A proline on a helical stretch of the target formed the landmark of this site, offering its nonpolar ring to a helical minibinder. The target was the protein required for attachment to host cells from Alphaproteobacteria, possibly a single domain of it. All structures and binding outcomes here were predicted by computer, not measured.

Target sequence: MLFLTTGTWVVVADGAKALLLENTGTAEAPQLRVVEKMAIDNPPTREQGTDQPGRMDGPGPAPRSAMEQTDFHRLAEEGFARDLAADLGARLEAGEMKRLVLAAPPQMLGSLRAAMGPALAGAVVAELPKTLTGHPTSEIARIVADHLAGMPA

Starting binder: MSRRERERLSREELLEWLRRRAPELAERVKDVIERIFAGAGSRGVTRREFREAIKINLDNLQDLTEEEYERYRRALDR

A model of the two together, with the target as the first chain:
């Protein structure tokens, strides 16, 4: 059983944005303060297609544009994960943050794990495979606290 | 020596290095070590990276006195 103790950070992310939150309350009554919001311009793949039905089988480079957009989207997500991991690592090294919980979809958690140095990895006390970037901070606090309380020894 | 500082070492090699220098600390940071290697996977971690990761995570140990903190930091720097 883990607790969302005072000073524990909660970082919620998806492939394009993250909220860096700190519990300024207690473990029993957590309150998440927004420390920073980070984001990149990484529009979903379907925006590139507009309303055009499928890719054309016609000649030219247009069919490859969909593949290039998919590669760009993935590379942007990987780049964002690297930037986020670097930012969190720097805050840990400076003493601003001491420990954190990560909440992100499984693919983003994988990208973050690949980008973290050992010091930051050691400070991640729990991971939630959930997309919480669209939730109010009070709901994020409740979801994270409930998850931590349900973790076995 | 170059192997000790820049070569990626296994979890067991780094645990042995730490136990030799600070056996009490090695027991107290078991969870931190597990998390370090969960992120690094089978690639390993250099001794320099491991030392710094342990140092940074000392503040997360429960009931750590100031004297213990300084003693562990000195042991890690030797």
């Amino acid at each position: 059983m883990l607790f969302l103790t005072t000073g524990t950070w909660v970082v919620v992310a998806d492939g394009a944005k993250a909220l860096l939150l700190e519990n300024t309350g207690t473990a029993e009554a957590p309150q998440l303060r927004v420390v920073e919001k980070m984001a990149i311009d990484n529009p979903p793949t379907r925006e590139q297609g507009t309303d055009q039905p499928g890719r054309m089988d016609g000649p030219g480079p247009a069919p490859r544009s969909a593949m290039e957009q998919t590669d760009f989207h993935r590379l942007a997500e990987e780049g964002f994960a690297r930037d986020l991991a670097a930012d969190l690592g720097a805050r840990l090294e400076a003493g601003e943050m001491k420990r954190l919980v990560l909440a992100a979809p499984p693919q983003m958690l994988g990208s973050l794990r690949a980008a973290m140095g050992p010091a930051l990895a050691g400070a991640v006390v729990a991971e939630l495979p959930k997309t919480l970037t669209g939730h109010p901070t009070s709901e994020i606090a409740r979801i994270v606290a409930d998850h931590l309380a349900g973790m076995p020894a | 020596m170059s192997r000790r500082e820049r070569e990626r070492l296994s979890r067991e090699e780094l645990l042995e290095w730490l136990r030799r220098r600070a056996p009490e600390l090695a027991e107290r940071v078991k969870d931190v070590i597990e998390r370090i290697f969960a992120g690094a996977g089978s690639r390993g971690v250099t001794r320099r990276e491991f030392r710094e990761a342990i140092k940074i995570n000392l503040d997360n140990l429960q009931d750590l006195t100031e004297e213990e903190y300084e003693r562990y930091r000195r042991a890690l720097d030797r």

The binder's Ile36, Val45 and Ala53 gathered around that proline, Pro118, while its second and third helices also met the target's Gly122. Each trial altered the best design so far, called the baseline. All substitutions were in the binder.

## Trial 1: R35L

Arg35, in the binder's second helix, hydrogen-bonded to the backbone of the target's Gly122 and lay against Gly122 and Val125. With R35L, predicted binding was far weaker, and no reliable pose emerged. Leucine's side chain cannot donate a hydrogen bond, which probably mattered beside exposed backbone.

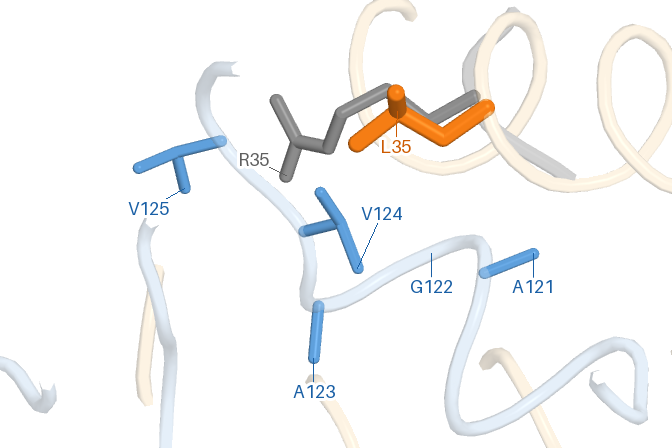
R35L overlaid on the earlier pose near target residues Ala121 to Val125, with the old side chain gray, the new one orange and the target blue. In every panel, a dashed line is a polar contact in that particular model; a bond that most other predictions lack is treated as absent in the text.

## Trial 2: R35Q, E49W, N60K

R35Q was combined with two third-helix substitutions: E49W, where glutamate grazed the target's Pro118, and N60K, where asparagine hydrogen-bonded to the target's Lys98 backbone and Arg99. The predicted loss was large, and the binder could not be placed with confidence. Glutamine's shorter reach, tryptophan's bulk or lysine's charge near two basic residues could each have contributed.

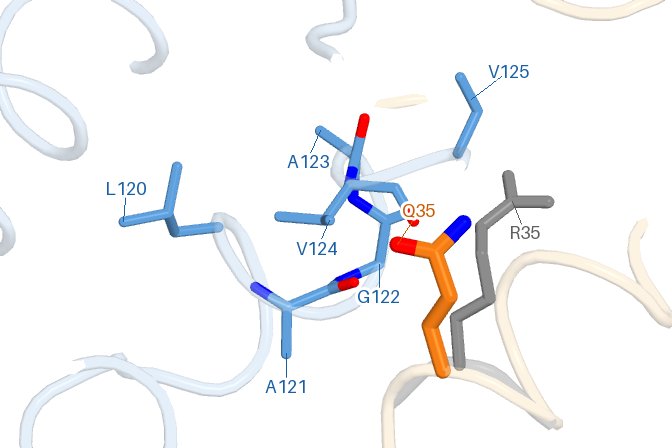
R35Q overlaid on the earlier pose beside target residues Leu120 to Val125.

## Trial 3: R35I

R35I put a branched hydrocarbon in place of the arginine bonded to the target's Gly122. Predicted binding fell sharply, leaving no dependable pose. Together with leucine, this suggested that nonpolar packing could not replace arginine's reach and polar tip.

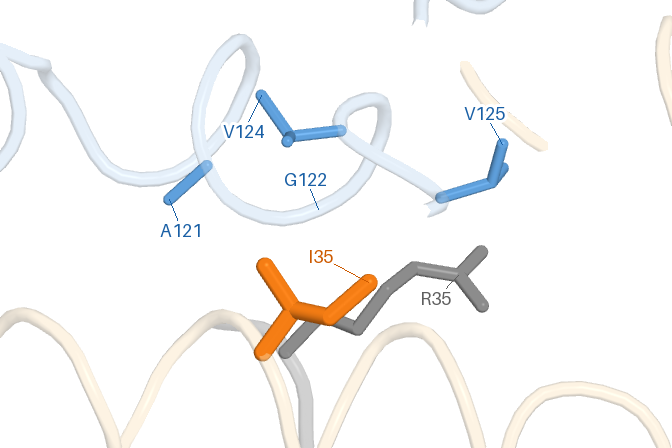
R35I overlaid on the earlier pose near the target's Gly122, Val124 and Val125.

## Trial 4: V32F, R35D, G39S

Three second-helix residues changed: Val32, which brushed the target's Gly122; Arg35, bonded to that glycine; and Gly39, which skimmed the target's Arg113. Predicted binding was much weaker, with no credible complex. Aspartate may have faced backbone oxygens unfavorably, but crowding by phenylalanine or serine was also possible.

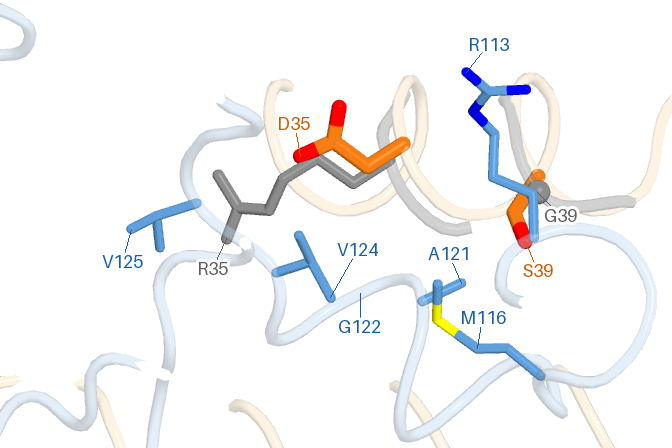
R35D and G39S overlaid on the earlier pose near the target's Arg113, Met116, Gly122 and Val125.

## Trial 5: D31P, S42E

Neither Asp31, in the binder's second helix, nor Ser42, in a loop, had a steady target contact. D31P with S42E left predicted binding about the same, and the baseline was kept. The new residues also stayed clear of the target, which likely explained the tolerance.

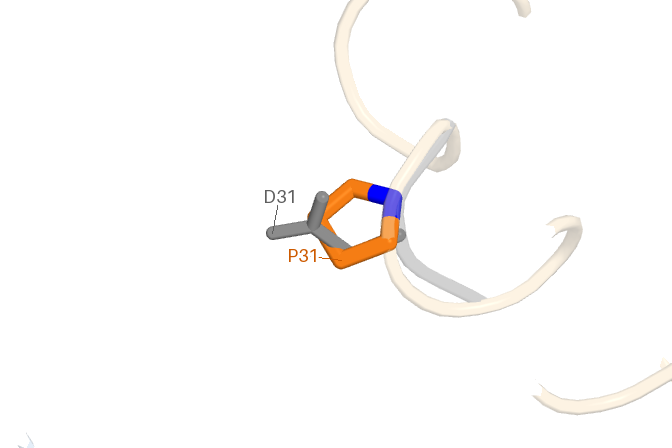
D31P, with no target residue close enough to draw.

## Trial 6: V32D

V32D alone placed a charge where the binder's valine had lightly touched the target's Gly122. A large predicted loss followed, and the pose became uncertain. So light a contact hardly explained this; valine may have supported the binder's own packing, or the carboxylate may have been costly to bury.

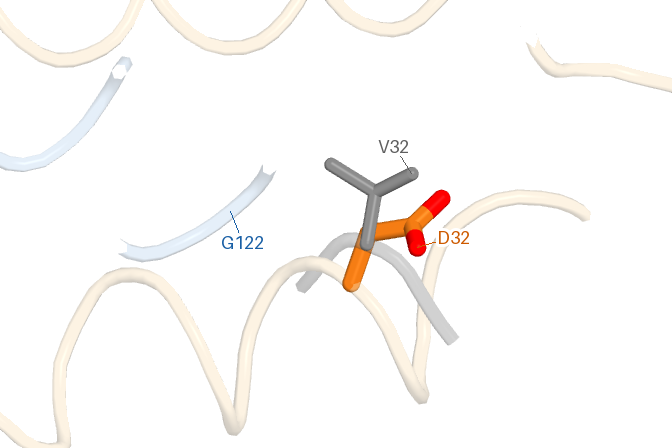
V32D beside the target's Gly122.

## Trial 7: R35H, E49I

R35H changed the arginine bonded to the target's Gly122, and E49I the glutamate at the edge of Pro118. Predicted binding was far weaker, without a trustworthy pose. Histidine is shorter than arginine and mostly uncharged, a plausible cause, although isoleucine's share was unknown.

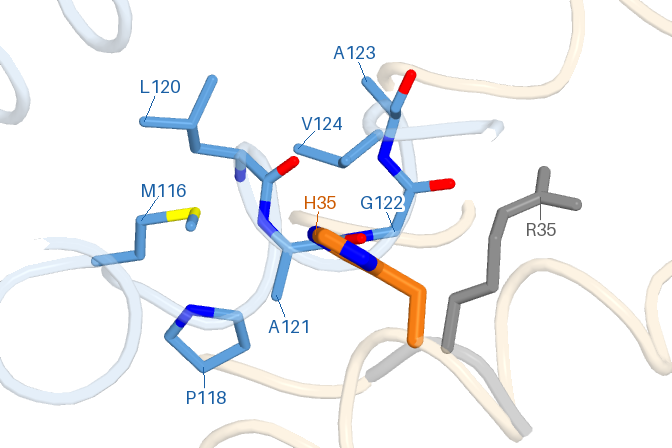
R35H overlaid on the earlier pose near the target's Met116, Pro118, Gly122 and Val124.

## Trial 8: I56S, N57R

In the binder's third helix, Ile56 rested on the target's Leu92, while Asn57 touched Gly122 and hydrogen-bonded to the Ala119 backbone. I56S with N57R gave a predicted gain and became the baseline.

The pose shifted. Ser56 bonded to the backbone of the target's Ala119 and Ala123, and Arg57 to that of Gly122 and Val124. The binder's Arg35 left Gly122 and Val125 to lie against Arg113 and Met116 and bond to the Ala121 backbone. The new backbone bonds probably helped, though neither substitution could be credited alone.

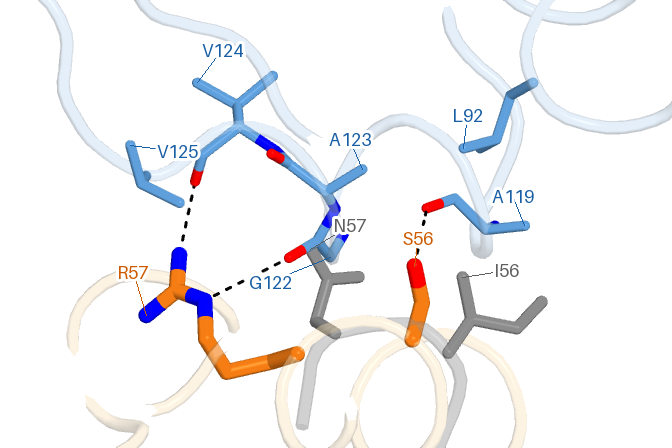
I56S and N57R, with the old binder overlaid on the new pose, near the target's Ala119, Gly122, Ala123 and Val124.

## Trial 9: R48E, S56I, R57A

R48E changed a third-helix residue with no steady target contact, while S56I and R57A replaced the two new backbone-bonding side chains. Predicted binding was stronger again, and all three were carried forward.

Glu48 made no lasting contact. The restored Ile56 now covered the target's Ala119, Gly122 and Ala123, and Ala57 sat on Gly122. The binder's Ile36 gained contact with Pro118, and its Gln62 with the target's Phe3. Arg35 lost its contacts with Arg113, Met116 and Ala121; in this baseline it bonded to the Val124 backbone and formed a salt bridge with Glu127. Close nonpolar packing seemed to suit this patch of small residues, although the charge reversal may have contributed.

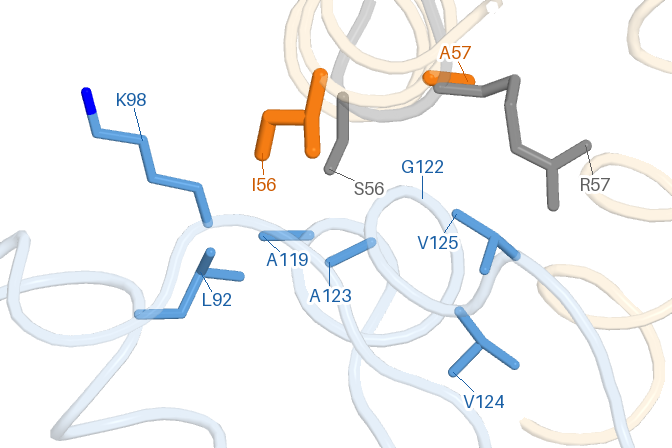
S56I and R57A near the target's Leu92, Ala119, Gly122 and Ala123.

## Trial 10: R3E

The binder's Arg3, in its N-terminal loop, had no steady target contact. R3E made little difference to predicted binding and was not kept. Glutamate also remained off the interface. Contacts appeared from the binder's Arg35 to Met116 and its Asp63 to Ala153, without evident benefit.

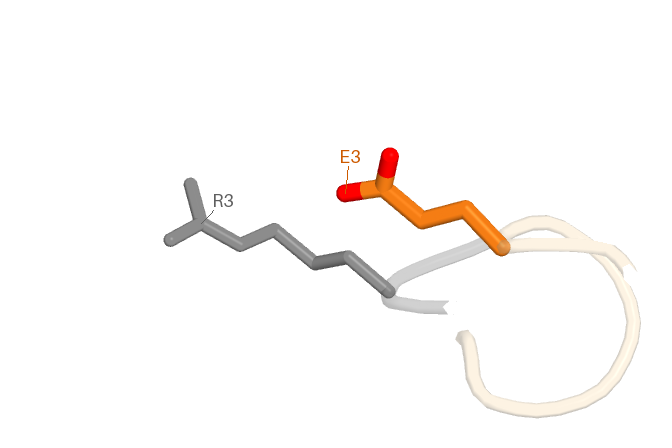
R3E, with the old binder overlaid on the new pose and no target residue close enough to draw.

## Trial 11: D31P

D31P was tried alone, at a second-helix position still out of contact with the target. Predicted binding was essentially unchanged, so the baseline stood. Proline made no steady contact, though Arg35 reached the target's Met116. Proline often disrupts helices, but this position appeared to accommodate it.

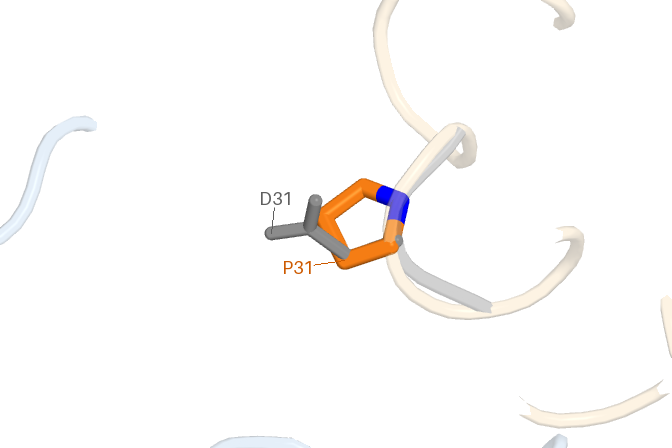
D31P, with no target residue within drawing range.

## Trial 12: R35K

R35K kept the positive charge of the arginine that engaged the target's Val124 backbone and Glu127. Predicted binding was weaker. Lys35 still lay against Val124 but made neither the hydrogen bond nor the salt bridge. Charge alone seemed insufficient: arginine's broad guanidinium group can serve several acceptors at once, over a wider span than lysine's amine.

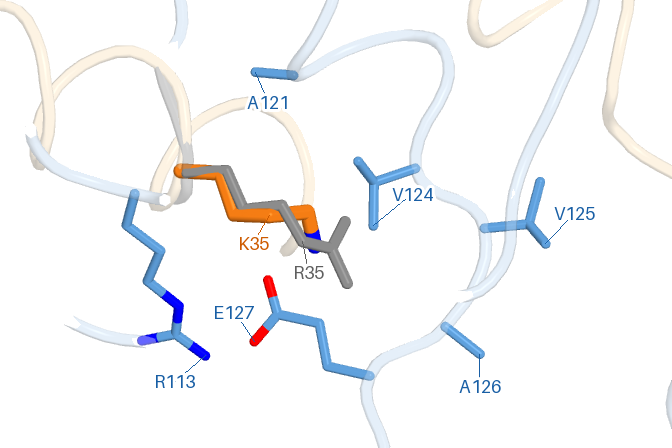
R35K near the target's Ala121, Val124 and Glu127.

## Trial 13: R35D, A57G

R35D reversed the charge paired with the target's Glu127, and A57G removed the methyl group resting on Gly122. The result was a large predicted loss, with no convincing pose. Repulsion from Glu127 was a likely factor, and glycine may also have loosened the binder's third helix.

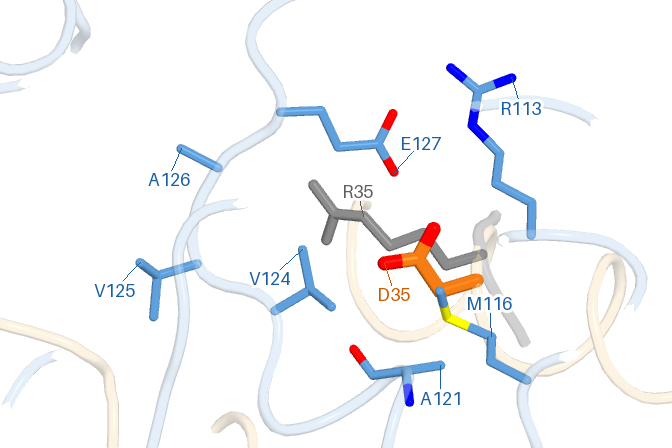
R35D overlaid on the earlier pose near the target's Ala121, Val124 and Glu127.

## Trial 14: D31P, A38E, A57Q

D31P, away from the interface, joined A38E and A57Q, whose alanines touched the target's Arg113 and Gly122, respectively. Predicted binding weakened.

Glu38 formed a salt bridge with Arg113, and Gln57 made a backbone-to-backbone hydrogen bond with Gly122. The binder's Arg35 gained Met116 and Ala121 but lost its packing against Glu127. These contacts did not clearly explain the loss. Since D31P alone had been neutral, one or both larger side chains were the likelier cause.

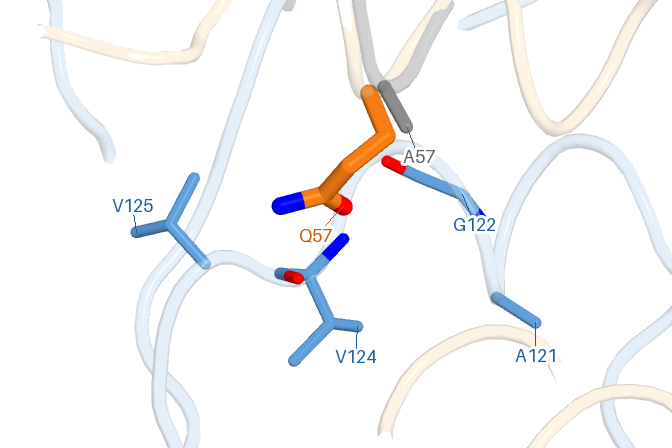
A57Q near the target's Ala121, Gly122, Val124 and Val125.

## Trial 15: L61R

Leu61, in the loop after the binder's third helix, had no steady target contact. L61R strengthened predicted binding and entered the baseline.

Arg61 only grazed the target's C-terminal Ala153. The binder's Asp63 also met Ala153, while Arg35 added Met116 and a bond to the Ala121 backbone. These indirect contacts had each appeared in unimproved variants, so they explained the gain only partly. Arginine may have suited the loop, or the nearby terminal carboxylate, better than leucine.

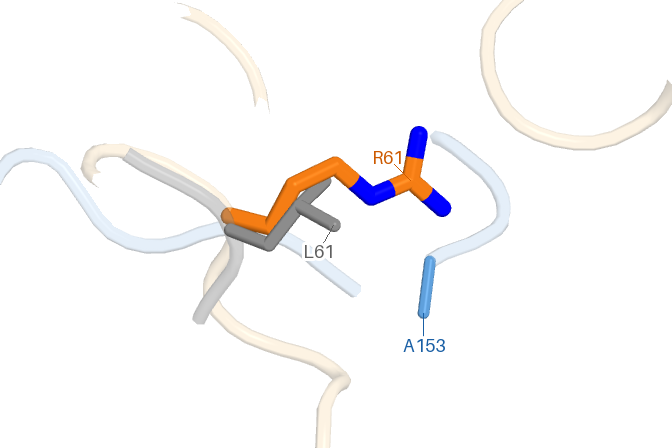
L61R beside the target's Ala153.

## Trial 16: A53L, N60S

In the binder's third helix, Ala53 lay against the target's Pro118, and Asn60 bonded to the Lys98 backbone while touching Arg99. A53L with N60S made predicted binding much weaker, and no reliable pose remained. Leucine may have crowded the proline, or serine may have been too short to reach Lys98.

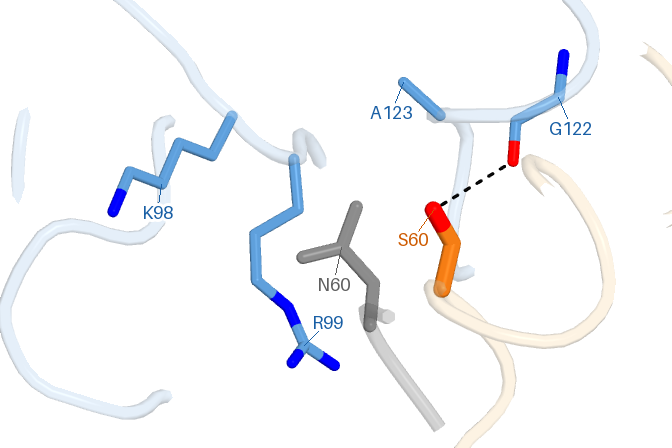
N60S near the target's Lys98, Arg99, Gly122 and Ala123.

## Trial 17: A53L, I56N

A53L, facing the target's Pro118, was paired with I56N, replacing the isoleucine over Ala119, Gly122 and Ala123. Predicted binding dropped steeply, and the binder's placement was unresolved. A second large loss involving Leu53 suggested limited room there, but asparagine also removed nonpolar packing, and neither was tested alone.

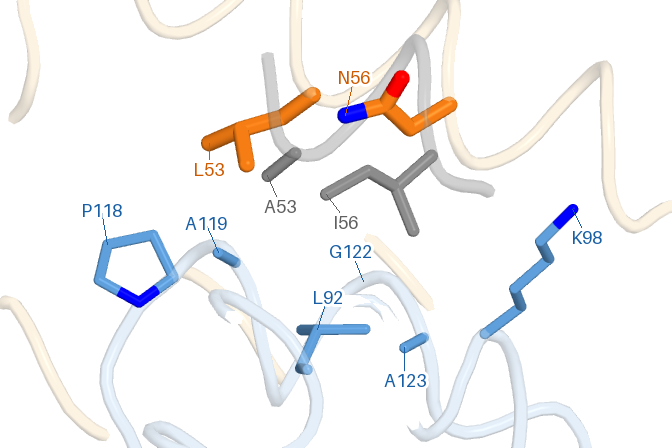
A53L and I56N near the target's Pro118, Ala119, Gly122 and Ala123.

## What the target favored

The best design came from trial 15 and differed from the start by R48E, N57A and L61R. Its predicted binding was far stronger than the starting binder's, with a confidently modelled interface.

Final binder: MSRRERERLSREELLEWLRRRAPELAERVKDVIERIFAGAGSRGVTREEFREAIKIALDNRQDLTEEEYERYRRALDR

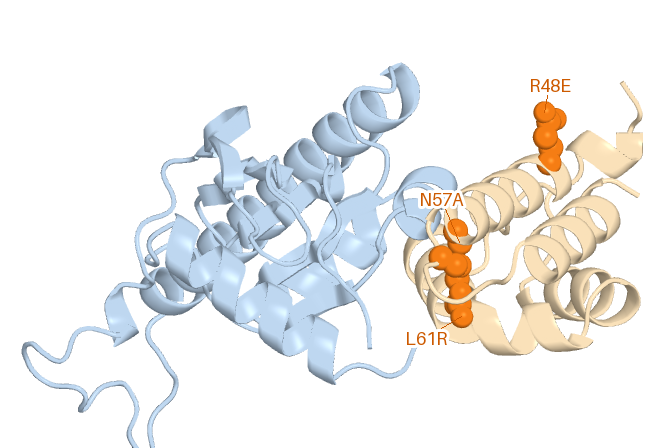
The final complex, with the target pale blue, the binder pale orange and side chains that differed from the start as orange spheres.

The predictions most clearly favored arginine at binder position 35, bonding to the target's Ala121 and Val124 backbone and pairing with Glu127. Every variant lacking it lost predicted binding, even with lysine.

Around the target's Pro118 to Ala123, they favored a close, largely nonpolar fit from the binder's Ile36, Val45, Ala53, Ile56 and Ala57. At the edges, the best design set Ala38 and Gly39 against the target's Arg113, Asn60 against Lys98 and Arg99, and Gln62 against Leu2 and Phe3, with arginine preferred to leucine at 61.

The predictions argued against replacing Arg35 or putting aspartate at 32. Less certainly, because the evidence came from combined substitutions, they disfavored enlarging Ala53 or replacing Asn60. Added hydrogen bonds and salt bridges did not reliably strengthen predicted binding; the best design met this target with compact packing and a well-placed arginine.